How does a binder grip a surface made largely of small side chains and exposed backbone? That is the problem posed by this site on a cupin 2 conserved barrel domain protein from Kineococcus, where threonines, valines and a glycine line the strands beside a leucine-bearing loop. The binder is a nanobody. Nothing here is measured: structures and outcomes alike are computed predictions.

Target sequence: MGTGRARPAQEFAEPAGPWVPAPAPARGVWNRVLGGEGDDAALLQRYEPGGTSGTEVLRHEHWEEVYVLSGALTDLTSGVVATAGTYAFRPPGMPHGPYRSEGGWEALVTTCPAAATTRPAAAD

Starting nanobody: QVQLVESGGGLVQAGGSLRLSCAASGSISGPFIMGWYRQAPGKERELVAAITSDDITAYADSVKGRFTISRDNAKNTVYLQMNSLKPEDTAVYYCNFRPMRVNVPPSEIDSYWGKGTPVTVSS

Predicted complex (target, then binder):
């Protein structure tokens, strides 16, 4: 049947993969893939103290969810400061950020390809 | 309450420059973000540039390298230097002030807007 991308099942285990720096222009931002790849993945994202996504507003062509695990992240456009226990859901193309963390920040991030889901778009 | 007074808009030829100013007054305390948004006819209002009370800046892709946002700490004034202007930069430009707030939705953060200053870039 469908052979797009199958994501293998995973059980409880400590993450084994490396922390990989996020692409420029981000500085002090790291990703660690927990499962999947590309725009169909779950990963940990970490901002070092002083970490930044850069100076431009971000837009992704995938669905994105974020659950904050620790620290504080400032959205320089909205004024929101996001700390542990908060959640964001972003449809493809949604503008957000840019971000900075003065003290460090970590979150679980999941992504899903735009064509792979019927999730609602951003508010009409 | 925060009041915003804008100036510097007008008519300019493509390739030219303008400098917008926005002076903020009133009850200003704690961390905040000021910025410039623009709205062209038939389009949504969009962020052009923002600057925090700690001088961290952000720019929309369409203006990066051409526009510079800056702030005068002593006067609570924000400037937008617009160079290499193009006809697609034609819009009404609005100054915005927004406090920084922890763990609230953006819709719950009070926002203060200027009246807008028109910018027309002729070809």
């Amino acid at each position: 049947m469908g052979t797009g991308r199958a994501r293998p099942a995973q059980e409880f285990a400590e993450p084994a993969g490396p922390w990989v720096p996020a692409p420029a222009p981000a500085r002090g931002v790291w990703n660690r893939v927990l499962g999947g790849e590309g725009d169909d993945a779950a990963l940990l994202q970490r901002y070092e103290p002083g970490g930044t996504s850069g100076t431009e507003v971000l837009r992704h062509e995938h669905w994105e969810e974020v659950y904050v695990l620790s620290g504080a992240l400032t959205d320089l456009t909205s004024g929101v400061v996001a700390t542990a226990g908060t959640y964001a859901f972003r449809p493809p193309g949604m503008p957000h950020g840019p971000y900075r963390s003065e003290g460090g920040w970590e979150a679980l991030v999941t992504t899903c390809p735009a064509a792979a889901t019927t999730r609602p778009a951003a508010a009409d | 309450q925060v009041q915003l007074v804008e100036s510097g808009g007008g008519l300019v030829q493509a390739g030219g420059s303008l400098r917008l100013s926005c002076a903020a007054s009133g009850s200003i305390s704690g961390p905040f973000i000021m910025g410039w948004y623009r709205q062209a006819p038939g389009k949504e209002r969009e962020l052009v540039a923002a600057i925090t009370s700690d001088d961290i800046t952000a720019y929309a892709d369409s203006v990066k390298g051409r526009f510079t946002i800056s702030r005068d700490n002593a006067k609570n004034t924000v400037y937008l230097q617009m160079n290499s202007l193009k006809p697609e930069d034609t819009a009404v430009y609005y100054c915005n002030f927004r406090p920084m707030r922890v763990n609230v939705p953006p819709s719950e953060i009070d926002s203060y807007w200027g009246k807008g200053t028109p910018v027309t870039v002729s070809s």

Residues are numbered sequentially along each chain, not by an antibody scheme. At the start, the nanobody's CDR3 loop pairs backbone to backbone with target Gly79 and Val81, while Ile33 in CDR1 and Ile56 in CDR2 rest against target Leu76. Each mutant is made from, and compared with, the best design so far, the incumbent. All swaps are in the binder.

The first mutant carries p.Pro106Tyr in CDR3, and the predicted verdict is strongly detrimental. Proline lies against target Ser78 and Val80, whereas the tyrosine mutant has no reliable docked position. The larger ring may not fit, or the loop may need proline's restraint. The starting design remains the incumbent.

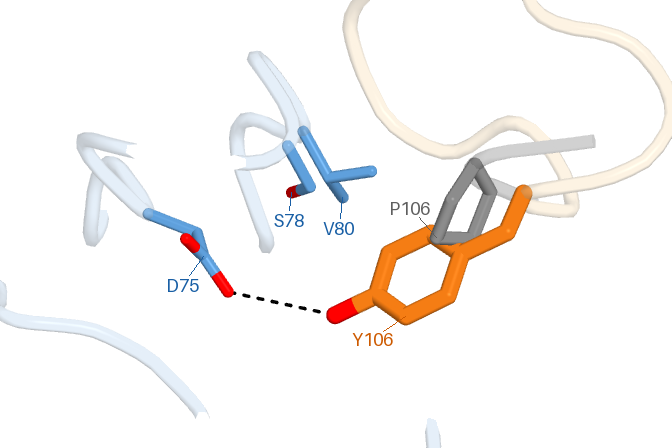
The p.Pro106Tyr swap beside target Asp75, Ser78 and Val80, with the old side chain gray, the new one orange and target residues blue. Throughout, dashed lines are the polar contacts of just the one model drawn; the description keeps to bonds found in a majority of the models.

With p.Ile56Tyr in CDR2 and p.Val102Tyr in CDR3, the target is predicted to be engaged better than by the incumbent. Tyr56 keeps isoleucine's contacts with target Leu76 and Arg100 and adds a hydrogen bond to that arginine. Tyr102 still covers target Val81 and now reaches Thr83. Tyrosine's broad ring and polar tip plausibly suit these mixed surfaces, though neither swap can be credited alone. Both are carried forward.

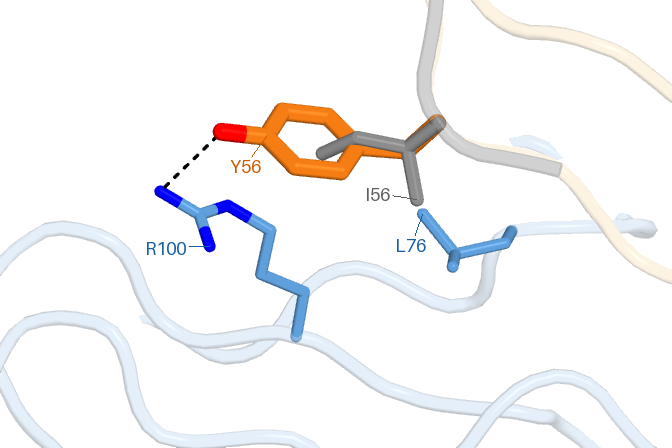
The p.Ile56Tyr swap with target Leu76 and Arg100.

Here p.Ile33Leu, p.Tyr56Pro and p.Ile109Arg together lower predicted binding sharply. In the incumbent, Ile33 and Tyr56 share target Leu76, and Ile109 in CDR3 lies over target Gly79 and Val80. The mutant cannot be placed with confidence. It reshapes one hydrophobic contact, removes an aromatic ring and brings charge to a nonpolar patch, any of which could be responsible.

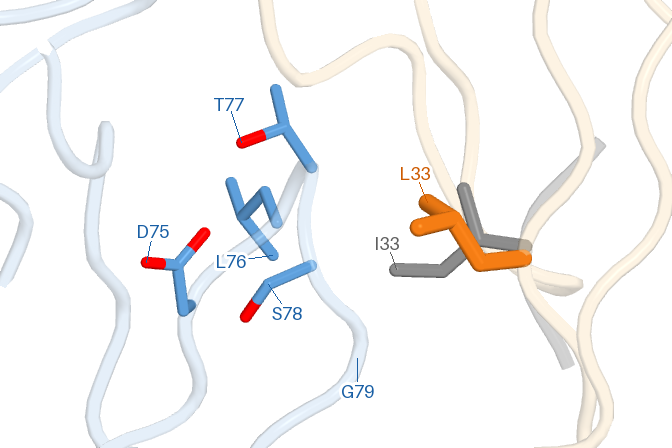
The p.Ile33Leu swap, laid onto the incumbent's pose, near target Asp75 to Gly79.

In silico, p.Ile33Leu with p.Asn103Glu should greatly lower affinity. Asn103 in CDR3 pairs with the backbone of target Val81, hydrogen-bonds to Thr83 and leans on Thr86. Glutamate is longer and charged, and its side chain cannot donate hydrogen bonds as an amide does. No dependable complex emerges, however, and the leucine beside target Leu76 may share the blame.

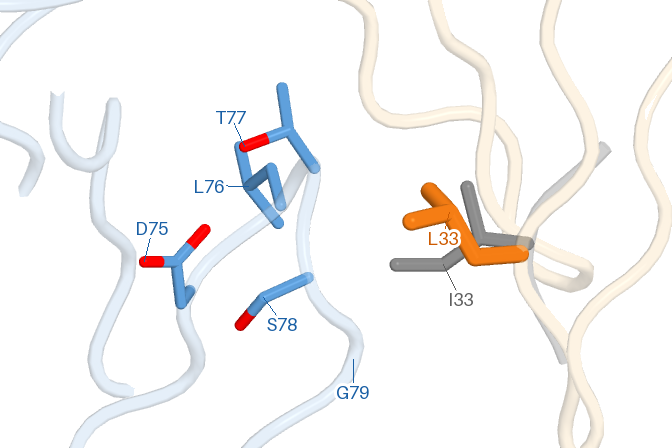
Target Leu76 and its neighbours around p.Ile33Leu, with this mutant superimposed on the incumbent's pose.

For p.Thr57Arg in CDR2 with p.Arg101Leu in CDR3, the computed verdict is detrimental. Binder position 57 only grazes target Thr55 with either side chain, and Leu101 retains the backbone hydrogen bonds to target Gly79 and Val81. The contacts do not explain the loss, and the incumbent stays.

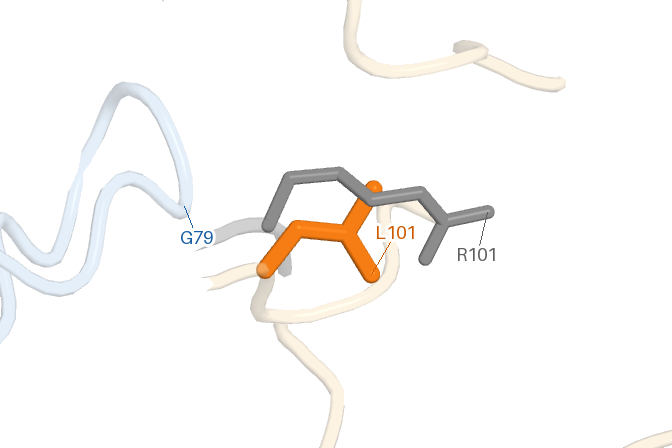
The p.Arg101Leu swap beside target Gly79.

With p.Tyr102His and p.Pro106Arg in place, the modelled nanobody engages the target less well than the incumbent does. His102 keeps target Val81 but loses Thr83. Arg106 gains a salt bridge to target Asp75 and still meets Ser78, but gives up Val80; elsewhere, binder Leu47 leaves target Thr77. Notice that a new salt bridge does not guarantee a better design when packing is lost around it.

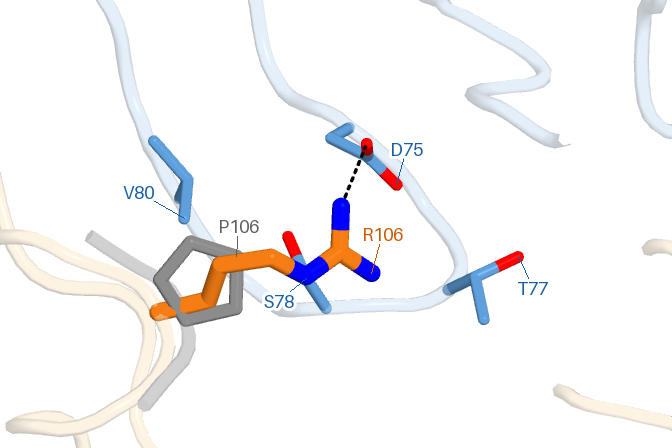
The p.Pro106Arg swap among target Asp75, Thr77, Ser78 and Val80.

Here p.Tyr56Phe and p.Val104Pro lower predicted binding. Phe56 still contacts target Leu76 and Arg100 but, lacking a hydroxyl, loses the hydrogen bond. In CDR3, Pro104 settles onto target Val80, which valine only brushes. Meanwhile binder Pro106 loses target Ser78 and Val80, and binder Leu47 loses target Thr77. The new proline may shift the loop, although its effect cannot be separated from the hydroxyl's.

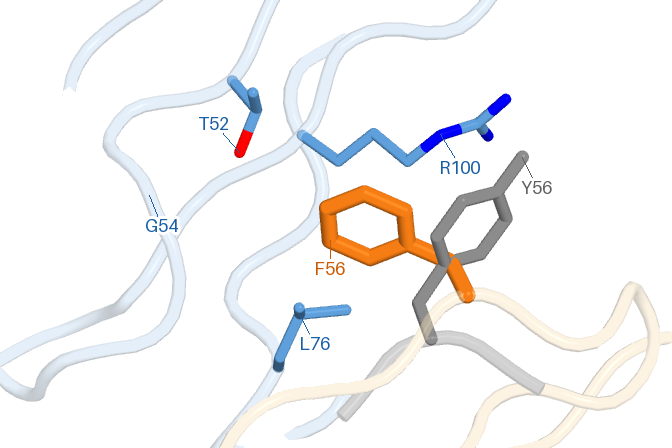
The p.Tyr56Phe swap with target Thr52, Gly54, Leu76 and Arg100.

In silico, the CDR2 pair p.Ala50Gln and p.Tyr56His should weaken affinity severely. Ala50 sits at the fringe of target Leu76, so glutamine may crowd that spot, while histidine offers Leu76 and Arg100 a smaller, more polar ring than tyrosine. Both ideas remain conjecture, because the mutant's placement is uncertain.

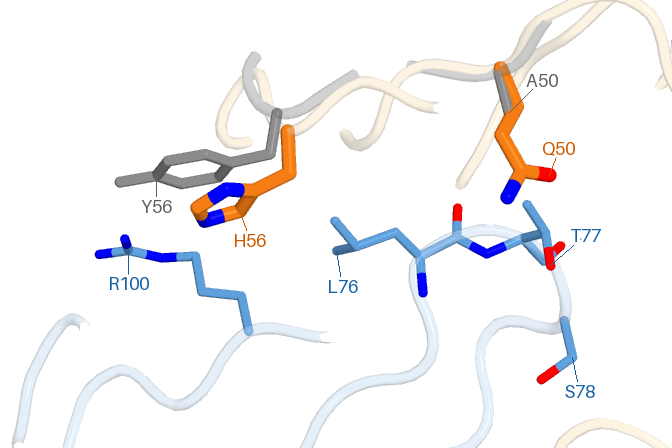
The p.Ala50Gln and p.Tyr56His swaps, laid onto the incumbent's pose, with target Leu76, Thr77, Ser78 and Arg100.

The next mutant combines p.Arg98Lys, p.Met100Leu and p.Ser111Asn in CDR3; the predicted verdict is beneficial. Lys98 preserves arginine's hydrogen bond to the backbone of target Thr77 and its contact with Ser78, and adds packing against Thr77. Where the incumbent's Met100 meets only target Thr74, Leu100 also covers Gly79 and Val81. Position 111 makes no lasting contact either way. A closer fit at 98 and 100 is the likely explanation, though no swap is isolated. All three join the incumbent.

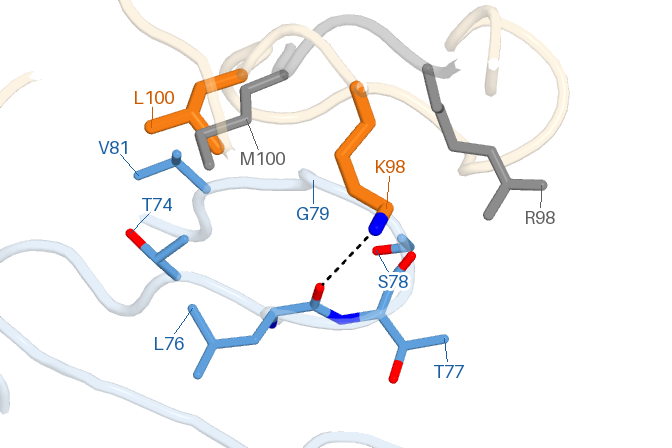
The p.Arg98Lys and p.Met100Leu swaps against target Thr74, Leu76 to Gly79, and Val81.

With p.Lys98Tyr, p.Leu100Trp and p.Arg101Phe in place, predicted engagement is far worse than the incumbent's. The outgoing residues hold the backbone of target Thr77, cover Thr74 and pair with Gly79 and Val81. Their aromatic replacements yield no trustworthy arrangement, perhaps because so much bulk keeps the backbones apart.

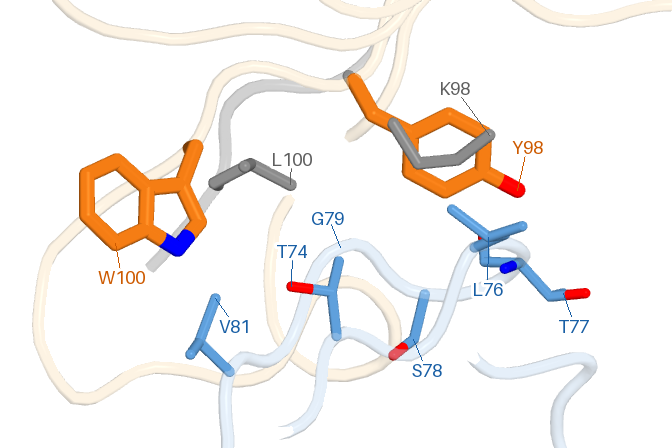
The p.Lys98Tyr and p.Leu100Trp swaps, overlaid on the incumbent's pose, near target Thr74, Leu76 to Gly79, and Val81.

Here p.Arg101Val alone lowers computed binding. The backbone hydrogen bonds to target Gly79 and Val81 survive, so the contacts offer no explanation. Still, a lone swap teaches something that combinations cannot: this side chain matters to the prediction even though the residue's contacts run through its backbone.

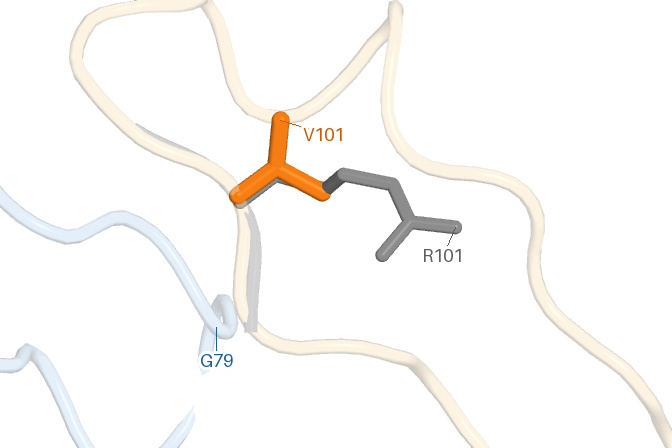
The p.Arg101Val swap next to target Gly79.

In silico, p.Tyr59Asp in CDR2 should leave affinity about the same. The incumbent's Tyr59 only skims target Thr55. Asp59 pairs with that residue backbone to backbone, and binder Lys64 gains a hydrogen bond to it too. Such bonds may do little more than replace bonds to water. The swap is not kept.

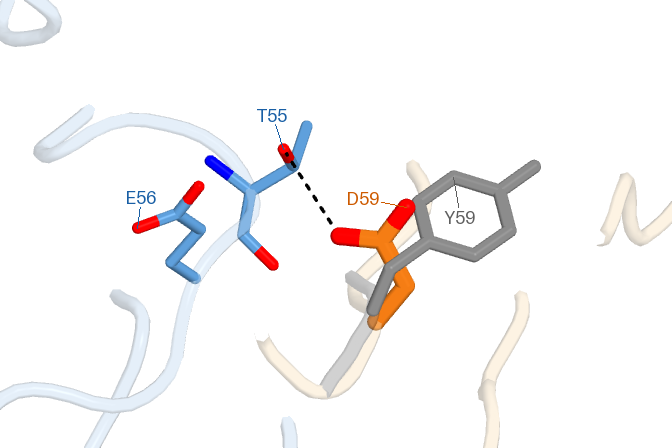
The p.Tyr59Asp swap near target Thr55 and Glu56, with the incumbent laid onto the mutant's pose.

For p.Arg101Trp, the predicted verdict is strongly detrimental. Again the backbone pairing with target Gly79 and Val81 persists and leaves the loss unexplained. Every replacement tried here is hydrophobic, so arginine's charge or its ease in water may be what the position needs.

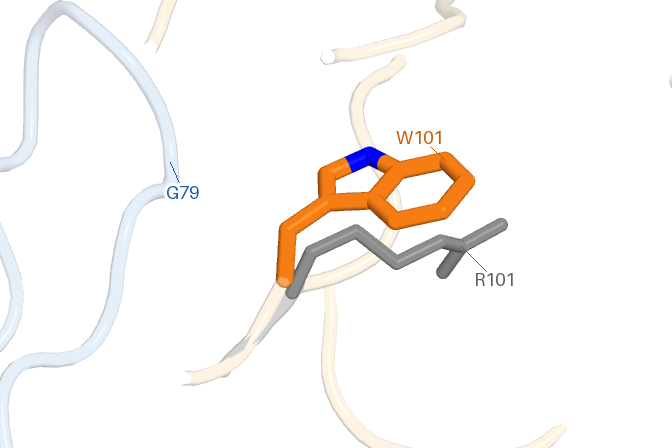
The p.Arg101Trp swap alongside target Gly79.

With p.Ala58Pro in CDR2, the target is expected to be engaged better than by the incumbent. Alanine lightly touches target Thr55, and proline adds an equally light touch on Leu76. That hardly accounts for the gain; proline may instead steady this stretch of backbone in a useful shape. The mutant becomes the incumbent.

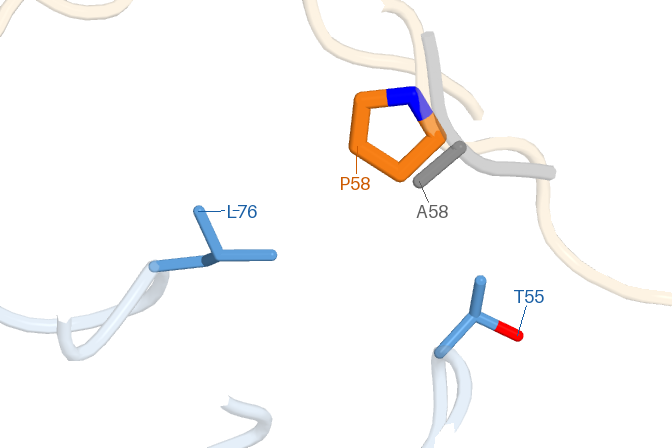
The p.Ala58Pro swap with target Thr55 and Leu76.

Here p.Ile33Leu, p.Tyr56Phe and p.Asn103Leu lower predicted binding steeply. The first two alter the side chains resting on target Leu76, and the third removes an amide suited to hydrogen bonding with target Thr83. No convincing complex results. Every mutant containing Leu33 or lacking Asn103 fares badly, but neither change is ever tested alone.

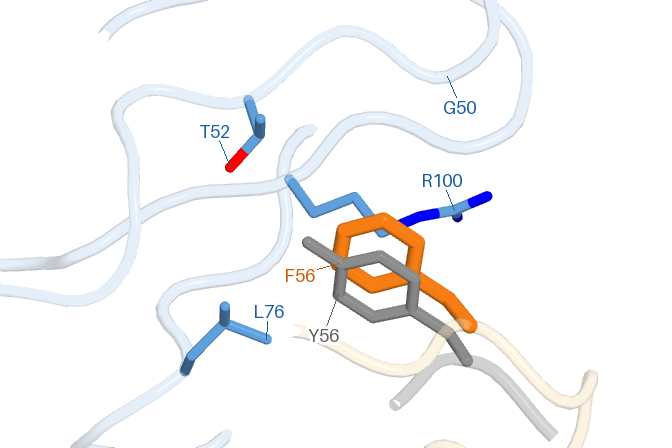
The p.Tyr56Phe swap among target Gly50, Thr52, Leu76 and Arg100.

The best design overall carries p.Ile56Tyr, p.Ala58Pro, p.Arg98Lys, p.Met100Leu, p.Val102Tyr and p.Ser111Asn. It is predicted to be far better than the start, and its interface is modelled with confidence.

Final nanobody: QVQLVESGGGLVQAGGSLRLSCAASGSISGPFIMGWYRQAPGKERELVAAITSDDYTPYADSVKGRFTISRDNAKNTVYLQMNSLKPEDTAVYYCNFKPLRYNVPPSEIDNYWGKGTPVTVSS

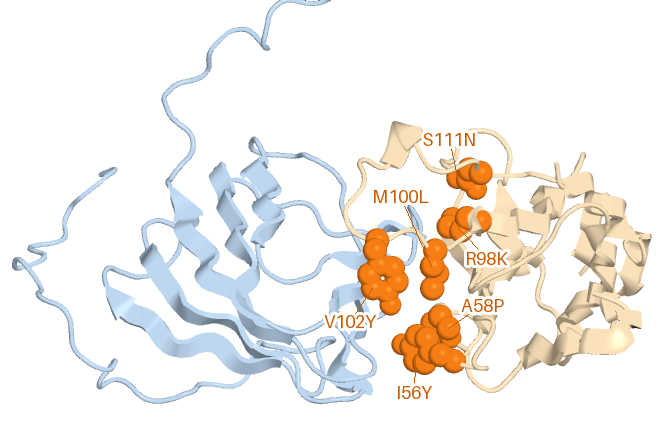
The whole final complex, with the target pale blue, the binder pale orange and side chains that differ from the start as orange spheres.

What the predictions favor is a CDR3 that pairs with the backbone of target Gly79 and Val81 through binder positions 101 and 103. They favor arginine at 101 and, more tentatively, asparagine's short amide at 103, beside target Thr83. Around this pairing belong a slender lysine at 98 reaching the target loop's backbone, aliphatic side chains at 100 and 109, tyrosine at 102 and compact proline at 106. Target Leu76 is best served by binder Ile33 and Tyr56, with Pro58 nearby. Tyr56's hydrogen bond to target Arg100 is absent from the final model, so its packing is the more consistent feature.

The clearest things to avoid, each shown by single swaps, are hydrophobic replacements for binder Arg101 and tyrosine at 106. Combined swaps also caution against crowding CDR3 positions 98 and 100 with aromatics, disturbing the side chains around target Leu76, and trading established packing for a salt bridge.